A phenylalanine lies on a strand of our target, near loops bearing a histidine and acidic side chains. The target is a KilA-N domain-containing protein from Trichomonas vaginalis, possibly just one domain of it.

Target sequence: MLDEIHRQEREEMENKLEAKDKSIQKRIPRSVPKGKEKNYKYMIYTEELENEEDRDMVMLHLVRRNNKSFYDLAKIYKSDRNWFYRENLPISMTPNEDVKQIVQDTLPQTHYDIKGCTILTFKEDLPLLKEKITEYFDNFKQAE

Starting 91-residue minibinder: SLPLRIANYVLNNPRSKVVEVDLRFRGHRIVEVYIYEDYAVLIDRAKGVNYLLDLVYEELYRIDSRGRVKEVGDIRLYKALRDLVRRLKAQ

This is the structural model for those sequences.
Amino acid sequence: MLDEIHRQEREEMENKLEAKDKSIQKRIPRSVPKGKEKNYKYMIYTEELENEEDRDMVMLHLVRRNNKSFYDLAKIYKSDRNWFYRENLPISMTPNEDVKQIVQDTLPQTHYDIKGCTILTFKEDLPLLKEKITEYFDNFKQAE
Amino acid sequence: SLPLRIANYVLNNPRSKVVEVDLRFRGHRIVEVYIYEDYAVLIDRAKGVNYLLDLVYEELYRIDSRGRVKEVGDIRLYKALRDLVRRLKAQ
């Protein structure tokens, strides 16, 4: 009698743990390697706006790609639209979120509009943004 | 609030430059601009609000009819109002 109760409890616990593990595996996104692998490229590229009245503004596009998927950006990378580029970045780095935070910390909120992976800003702000973004990437490499 | 006090100062200061305008932009209609030094107050008849523009710190505040103040983070609106004020100051 006690042996059957203990066996049933163990079986129920094992089933519960197995169901939990399957649920966790189903919800886990594709595994993110530890941040020691350096196989990502990061680019911020520019887009000119169509309206004449918007010529003092620019759209920045934030892109992180692994080496295989960067091929689709090769023309932009080689063009004058390539505003900022780094390679050999670890997967643990969150450059899009960190760059967005740098913009918000650097500029008045009247100077940007952030939507997804795009940042609308004034061309006059680009030198300061590039300085701050460069500092971030240089300091991150040193702190690793 | 400090932005409301500054806006009222600009609106009531006899040394403020007052210009009638007709700027229509994205559902806004600016009809009058008060300029004092590096501040401007802009009257938006379409939205029923006023704006305080600070040209030094590059800040924009919306002030409703009840005196409630909200800082505005809208690059296109800021640019339109700033450019208008800069043109009026250059005249």
């Amino acid at each position: 009698m006690l042996d059957e109760i203990h066996r049933q409890e163990r079986e129920e616990m094992e089933n519960k743990l197995e169901a939990k593990d399957k649920s966790i595996q189903k919800r886990i996104p594709r595994s993110v390697p530890k941040g020691k692998e350096k196989n990502y490229k990061y680019m911020i590229y520019t887009e000119e706006l169509e309206n004449e009245e918007d010529r003092d503004m620019v759209m920045l596009h934030l892109v992180r790609r692994n080496n295989k998927s960067f091929y689709d950006l090769a023309k932009i990378y080689k063009s004058d639209r390539n505003w900022f580029y780094r390679e050999n970045l670890p997967i643990s780095m969150t450059p899009n979120e960190d760059v967005k935070q740098i913009v918000q910390d650097t500029l008045p909120q009247t100077h940007y509009d952030i939507k997804g992976c795009t940042i609308l800003t004034f061309k006059e702000d680009l030198p300061l943004l590039k300085e701050k973004i460069t500092e971030y990437f240089d300091n991150f490499k040193q702190a690793e | 609030s400090l932005p409301l006090r500054i806006a009222n100062y600009v609106l009531n200061n006899p040394r403020s430059k007052v210009v009638e305008v007709d700027l229509r932009f994205r559902g806004h209609r600016i009809v009058e601009v008060y300029i004092y030094e590096d501040y401007a107050v802009l009257i938006d008849r379409a939205k029923g609000v006023n704006y305080l523009l600070d040209l030094v710190y590059e800040e924009l505040y919306r002030i409703d009819s009840r005196g409630r103040v909200k800082e505005v983070g809208d690059i296109r609106l800021y640019k339109a109002l700033r450019d208008l004020v800069r043109r009026l100051k250059a005249q």

The binder's second helix rests against that phenylalanine, F122. Every structure and effect here is a computed prediction, unconfirmed by experiment. Each design is compared with the reference, the best so far, and substitutions always refer to the binder.

## V72I and I75V

V72 grazes target Q109 and T110, while I75 nestles among target M57, H111, Y112, L120, T121 and F122. Are V72I and I75V predicted to enhance binding? No, they reduce it. I72 still only grazes, and V75 loses target T121, so valine may underfill the pocket.

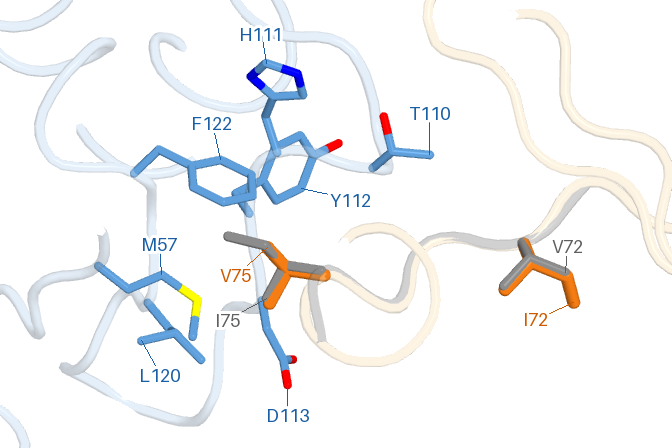
I75V and V72I near target M57, H111 and F122, with old side chains gray, new ones orange and target residues blue. In every panel, a dashed line is a polar contact in that particular model; a bond that most other predictions lack is treated as absent in the text.

## L60K and Y78M

L60 brushes target T110, and Y78 lies against target T110, H111 and F122. Would a design with L60K and Y78M bind better or worse? Far worse, by prediction, with no reliable placement on the target. Losing the aromatic ring or adding a charge could be responsible.

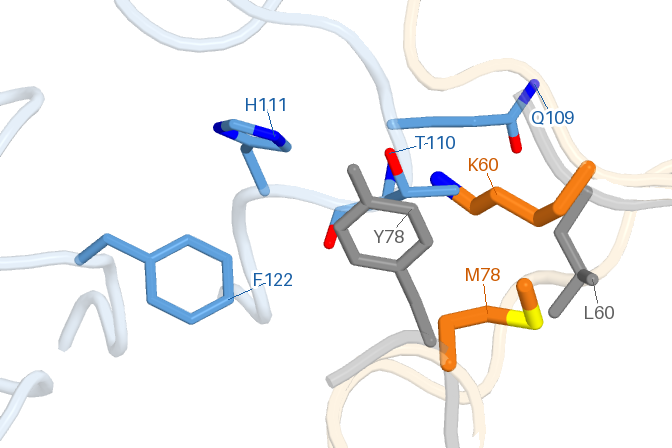
Y78M and L60K, overlaid on the earlier pose, near target T110, H111 and F122.

## E58Q and V72Y

E58 hydrogen-bonds to target T110 and H111, close to the target's acidic E124; V72 sits at the edge. Do E58Q and V72Y impair predicted binding? No, they improve it, and become the reference. Q58 keeps both bonds without the negative charge, probably easing repulsion, while Y72 remains peripheral. Binder R5 and E71 gain hydrogen bonds to target Q8 and Q109, respectively.

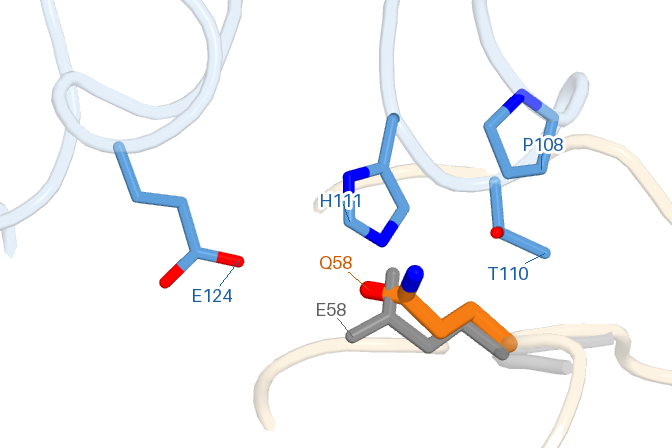
E58Q beside target T110, H111 and E124.

## R5F and K79F

R5 bonds to target Q8. K79 pairs with target D56, bonds to E53's backbone and leans on M57 and F122. Do R5F and K79F help, hurt or do neither? They hurt the prediction badly, leaving no trustworthy pose. Phenylalanine can make neither residue's polar bonds, a likely cause.

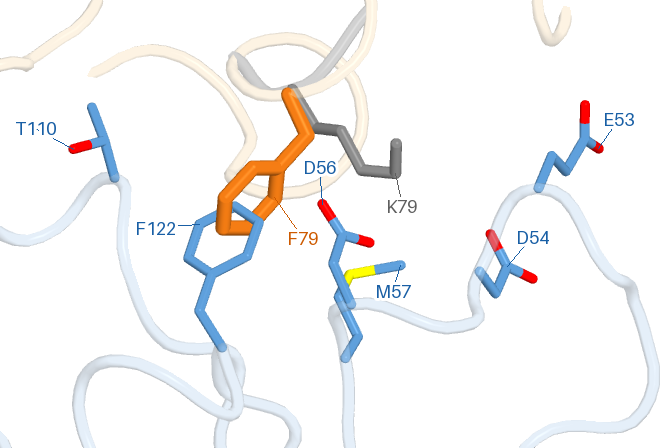
K79F, overlaid on the earlier pose, near target E53, D56 and F122.

## I6K and R82D

I6 touches target I5; R82 forms a salt bridge with target D56 and rests on F122. Should I6K and R82D enhance binding? No, predicted binding falls sharply, and no convincing complex emerges. Aspartate would plausibly repel target D56, and lysine suits a hydrophobic contact poorly.

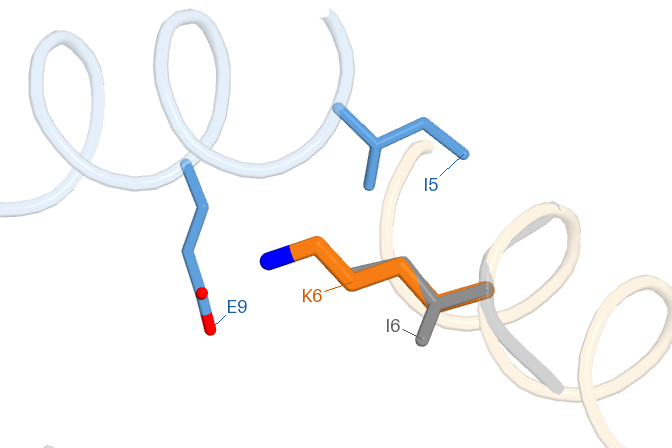
I6K, overlaid on the earlier pose, near target I5 and E9.

## I75T and R82N

I75 fills the pocket by target F122, and R82 pairs with target D56. Would we expect better or worse binding from I75T with R82N? Much worse, with the pose left uncertain. Threonine brings a hydroxyl into greasy surroundings and asparagine cannot form a salt bridge; either may be costly.

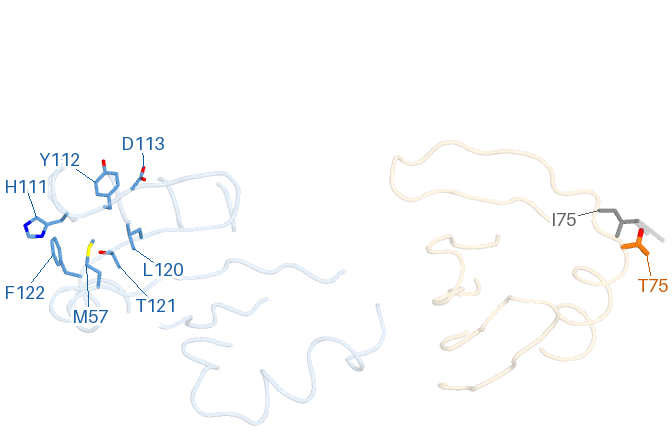
I75T among target M57, L120 and F122.

## Y39R and D74G

Y39 touches target H6 and hydrogen-bonds to E9; D74 skims target Q109 and T110. Do Y39R and D74G impair modelled binding? No, it improves, and this becomes the reference. R39 forms a salt bridge with target E9, G74 bonds backbone to backbone with target Q109, and binder I75 gains a backbone bond to target D113. Charge pairing, glycine's flexibility or both may help.

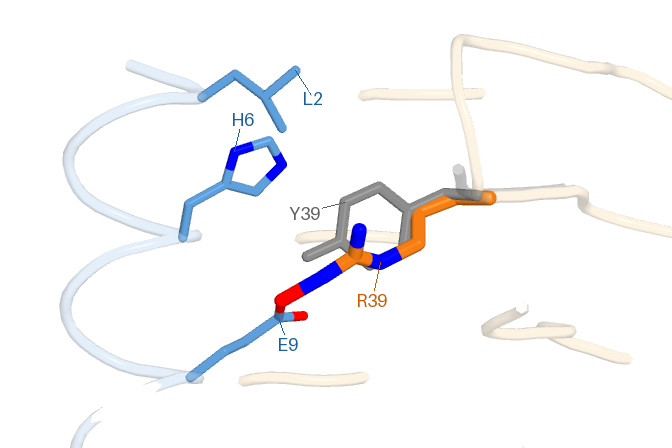
Y39R beside target H6 and E9.

## Y57F and Y61V

Y57 rests on target E9 and M13, and Y61 just reaches target K16. Are Y57F and Y61V helpful, harmful or neutral? About neutral in the prediction, so the reference stays. Neither new residue holds a steady contact, suggesting the old ones contribute little.

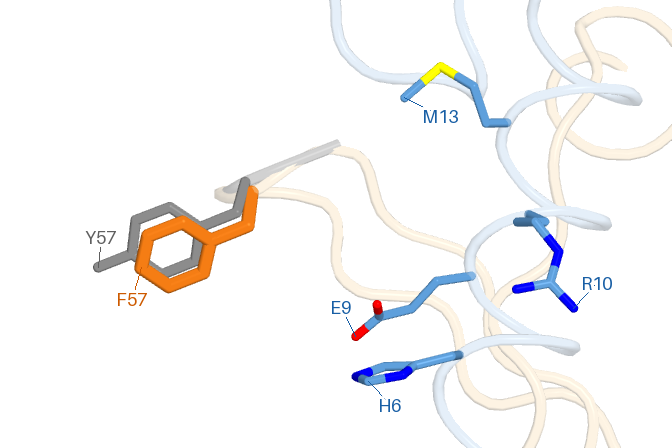
Y57F near target E9 and M13.

## L2Y and Y57I

Binder L2 lies against target Q8 and E9, and Y57 against target E9 and M13. Do L2Y and Y57I enhance predicted binding? No, it is essentially unaltered. Y2 keeps both contacts and I57 keeps target M13, so these positions seem tolerant.

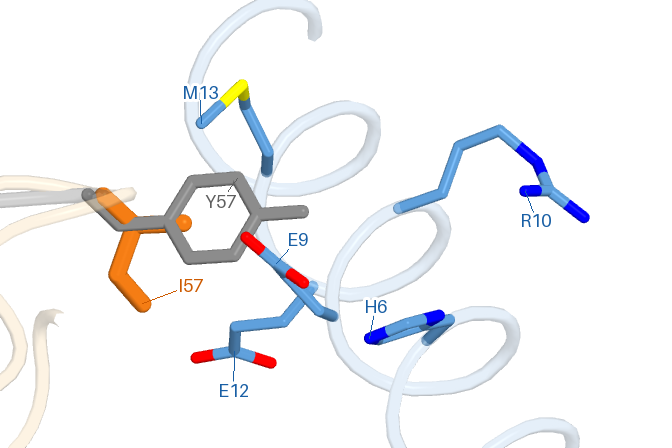
Y57I near target E9 and M13.

## I6M and Y78I

I6 meets target I5, and Y78 covers target T110, H111 and F122. Is a design with I6M and Y78I a better or worse prospect? Worse; predicted binding drops. M6 keeps its contact, but I78 loses target H111, and nearby hydrogen bonds rearrange. The broad ring probably fits this surface better.

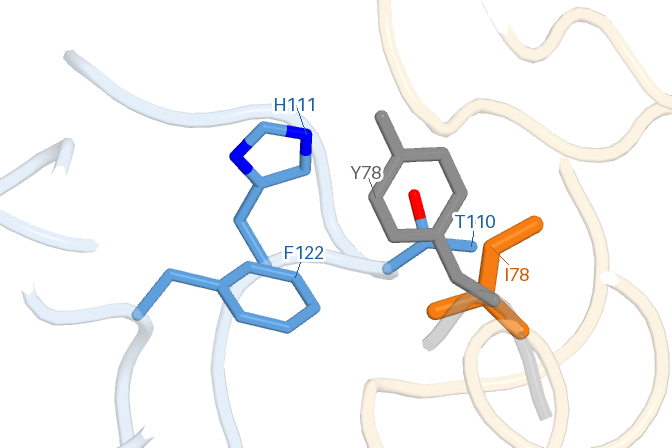
Y78I beside target T110, H111 and F122.

## D54W and Y57G

Binder D54 sits near the like-charged target E9, which Y57 touches along with M13. Do D54W and Y57G impair binding? Yes, in the prediction. Neither new residue keeps a steady contact, and the binder's first helix loses contacts too. Glycine may loosen the loop, or tryptophan may crowd its neighbours.

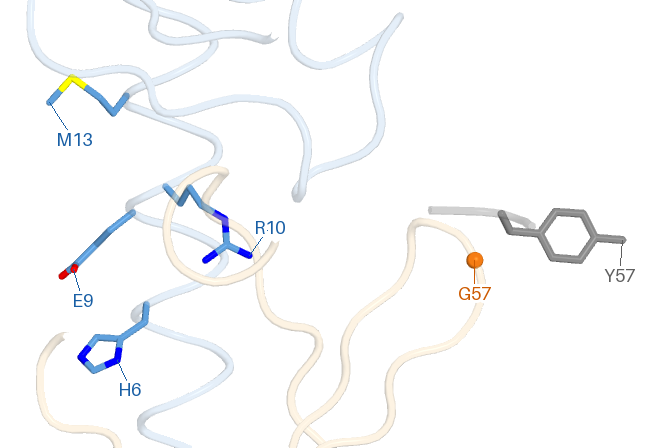
Y57G near target E9 and M13.

## L2G and I75L

Binder L2 touches target Q8 and E9, while I75 occupies its pocket. How do L2G and I75L rate: help, harm or neither? They harm predicted binding. G2 loses its contacts, L75 no longer presses against target D113, and binder R39 loses its salt bridge. Altered pocket fit or a looser first helix could explain it.

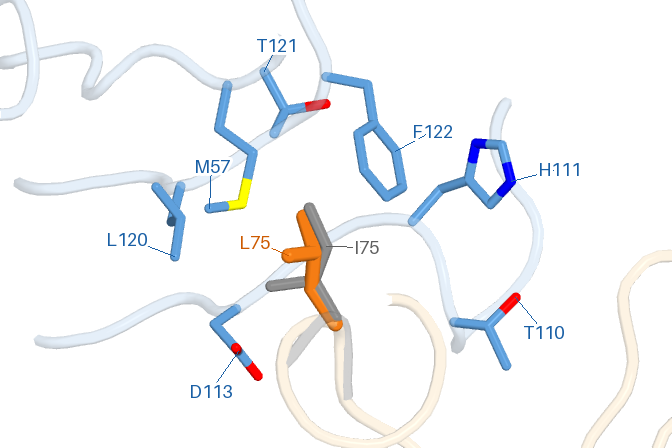
I75L among target M57, D113 and F122.

## R39H and Q58R

R39 pairs with target E9; Q58 touches target P108 and bonds to T110 and H111. Are R39H and Q58R expected to enhance binding? No, it stays about level. H39 loses steady contact, and R58 gives up the bond to target H111. Those bonds may be dispensable, or arginine's charge near target E124 may compensate.

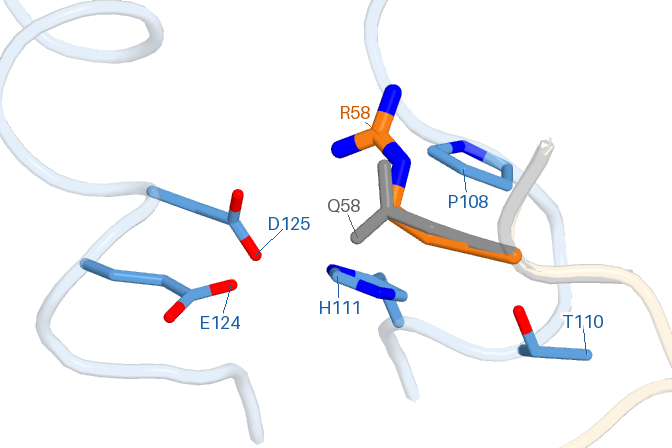
Q58R near target T110, H111 and E124.

## Y61Q and E71S

Y61 brushes target K16, and E71 lies against target Q109. Better or worse with Y61Q and E71S? Predicted binding is far worse, with no dependable pose. Such modest contacts do not explain so large a loss.

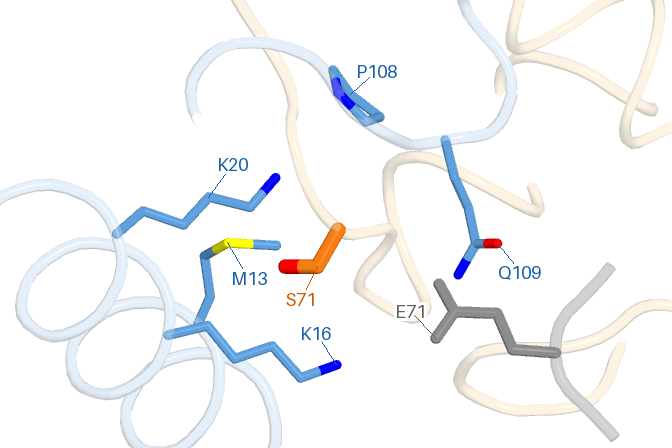
E71S, overlaid on the earlier pose, near target K16 and Q109.

## D54E and I75F

Binder D54 neighbours target E9, and I75 sits between target M57, L120 and F122. Do D54E and I75F impair computed binding? Yes, severely. E54 retains the unfavourable charge. F75 touches the same residues, but backbone bonds from binder positions 74 and 75 disappear, suggesting the ring is too bulky.

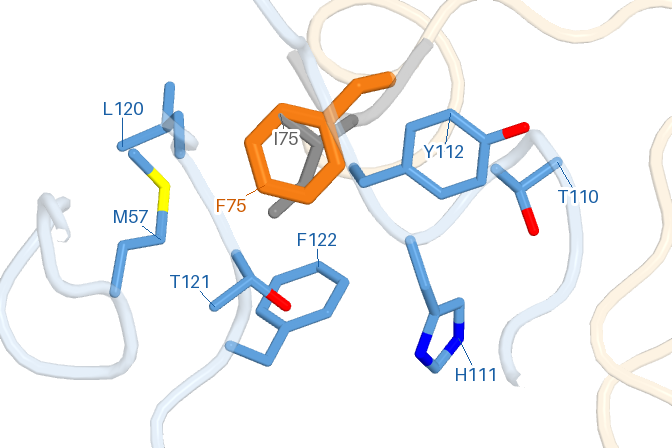
I75F among target M57, L120 and F122.

## R5W and L60F

R5 bonds to target Q8, and L60 skims target T110. Do R5W and L60F help, hurt or change nothing? They hurt greatly in the prediction. W5 finds no steady partner; F60 presses on target T110, and binder I75 loses its backbone bond. Crowding or the missing arginine may be responsible.

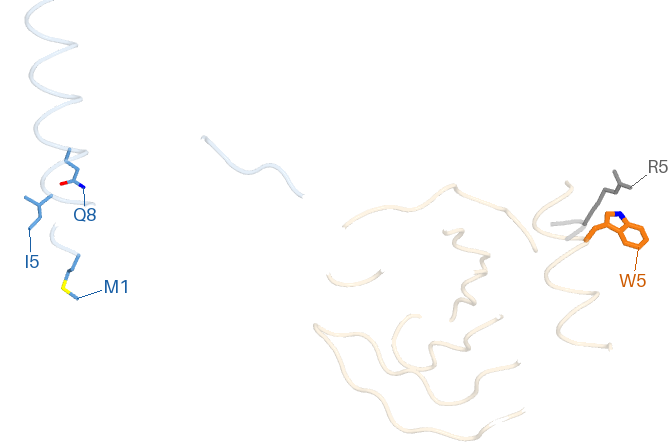
R5W near target I5 and Q8.

## Q58S and Y72V

Q58 bonds to target T110 and H111, while Y72 grazes target Q109 and T110. Do Q58S and Y72V enhance predicted binding? Yes, and they form the new reference. S58 keeps both bonds with a shorter side chain, perhaps paying less to hold it still. The restored V72 remains peripheral, so the contacts leave the gain unexplained.

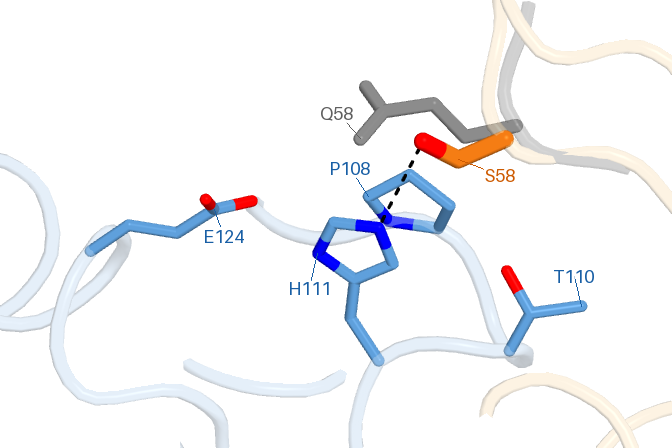
Q58S beside target P108, T110 and H111.

## L2Y and E59Q

Binder L2 now touches target E9 and E12, and E59 forms a salt bridge with target K16. Would L2Y with E59Q bind better or worse? Neither; the prediction is about the same, and the reference stays. Y2 loses steady contact and Q59 merely brushes target T110, so both old interactions appear expendable.

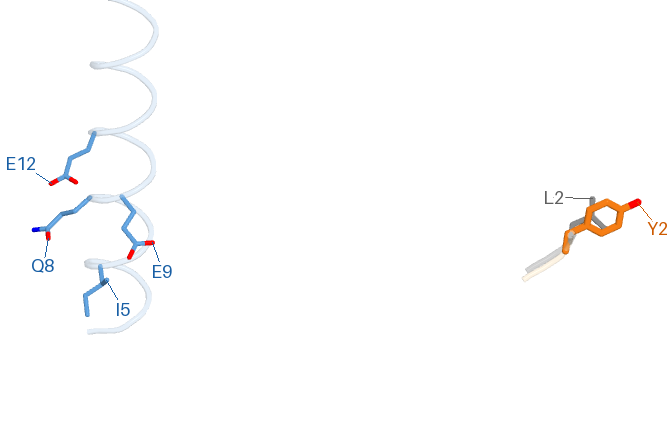
L2Y near target E9 and E12.

## What the target asks of a binder

The best design carries Y39R, E58S and D74G, and is predicted to bind far better than the start, with a confidently modelled interface.

Final sequence: SLPLRIANYVLNNPRSKVVEVDLRFRGHRIVEVYIYEDRAVLIDRAKGVNYLLDLVYSELYRIDSRGRVKEVGGIRLYKALRDLVRRLKAQ

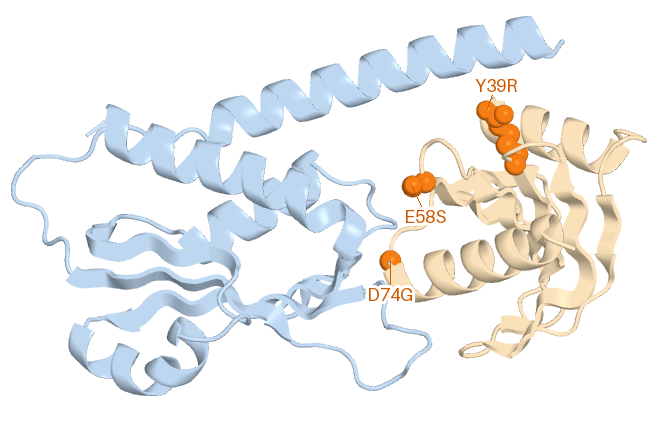
The final complex, target pale blue and binder pale orange, with side chains that differ from the start as orange spheres.

The predictions favor an interface carried by the binder's second helix: isoleucine at 75 in the pocket by target M57, L120 and F122, tyrosine at 78 over target H111, and positive charges at 79 and 82 facing target D56. They also favor a small, neutral hydrogen-bonding residue at binder position 58, and glycine at 74 together with arginine at 39. Since substitutions came in pairs, each individual preference is an inference.

Binder positions 2, 57 and 59 look more forgiving, though designs with glycine at 2 or 57 fare worse. The predictions argue against reshaping I75, removing the ring at 78, stripping the charges facing target D56, putting aromatics at binder position 5, or replacing L60 or E71 without caution.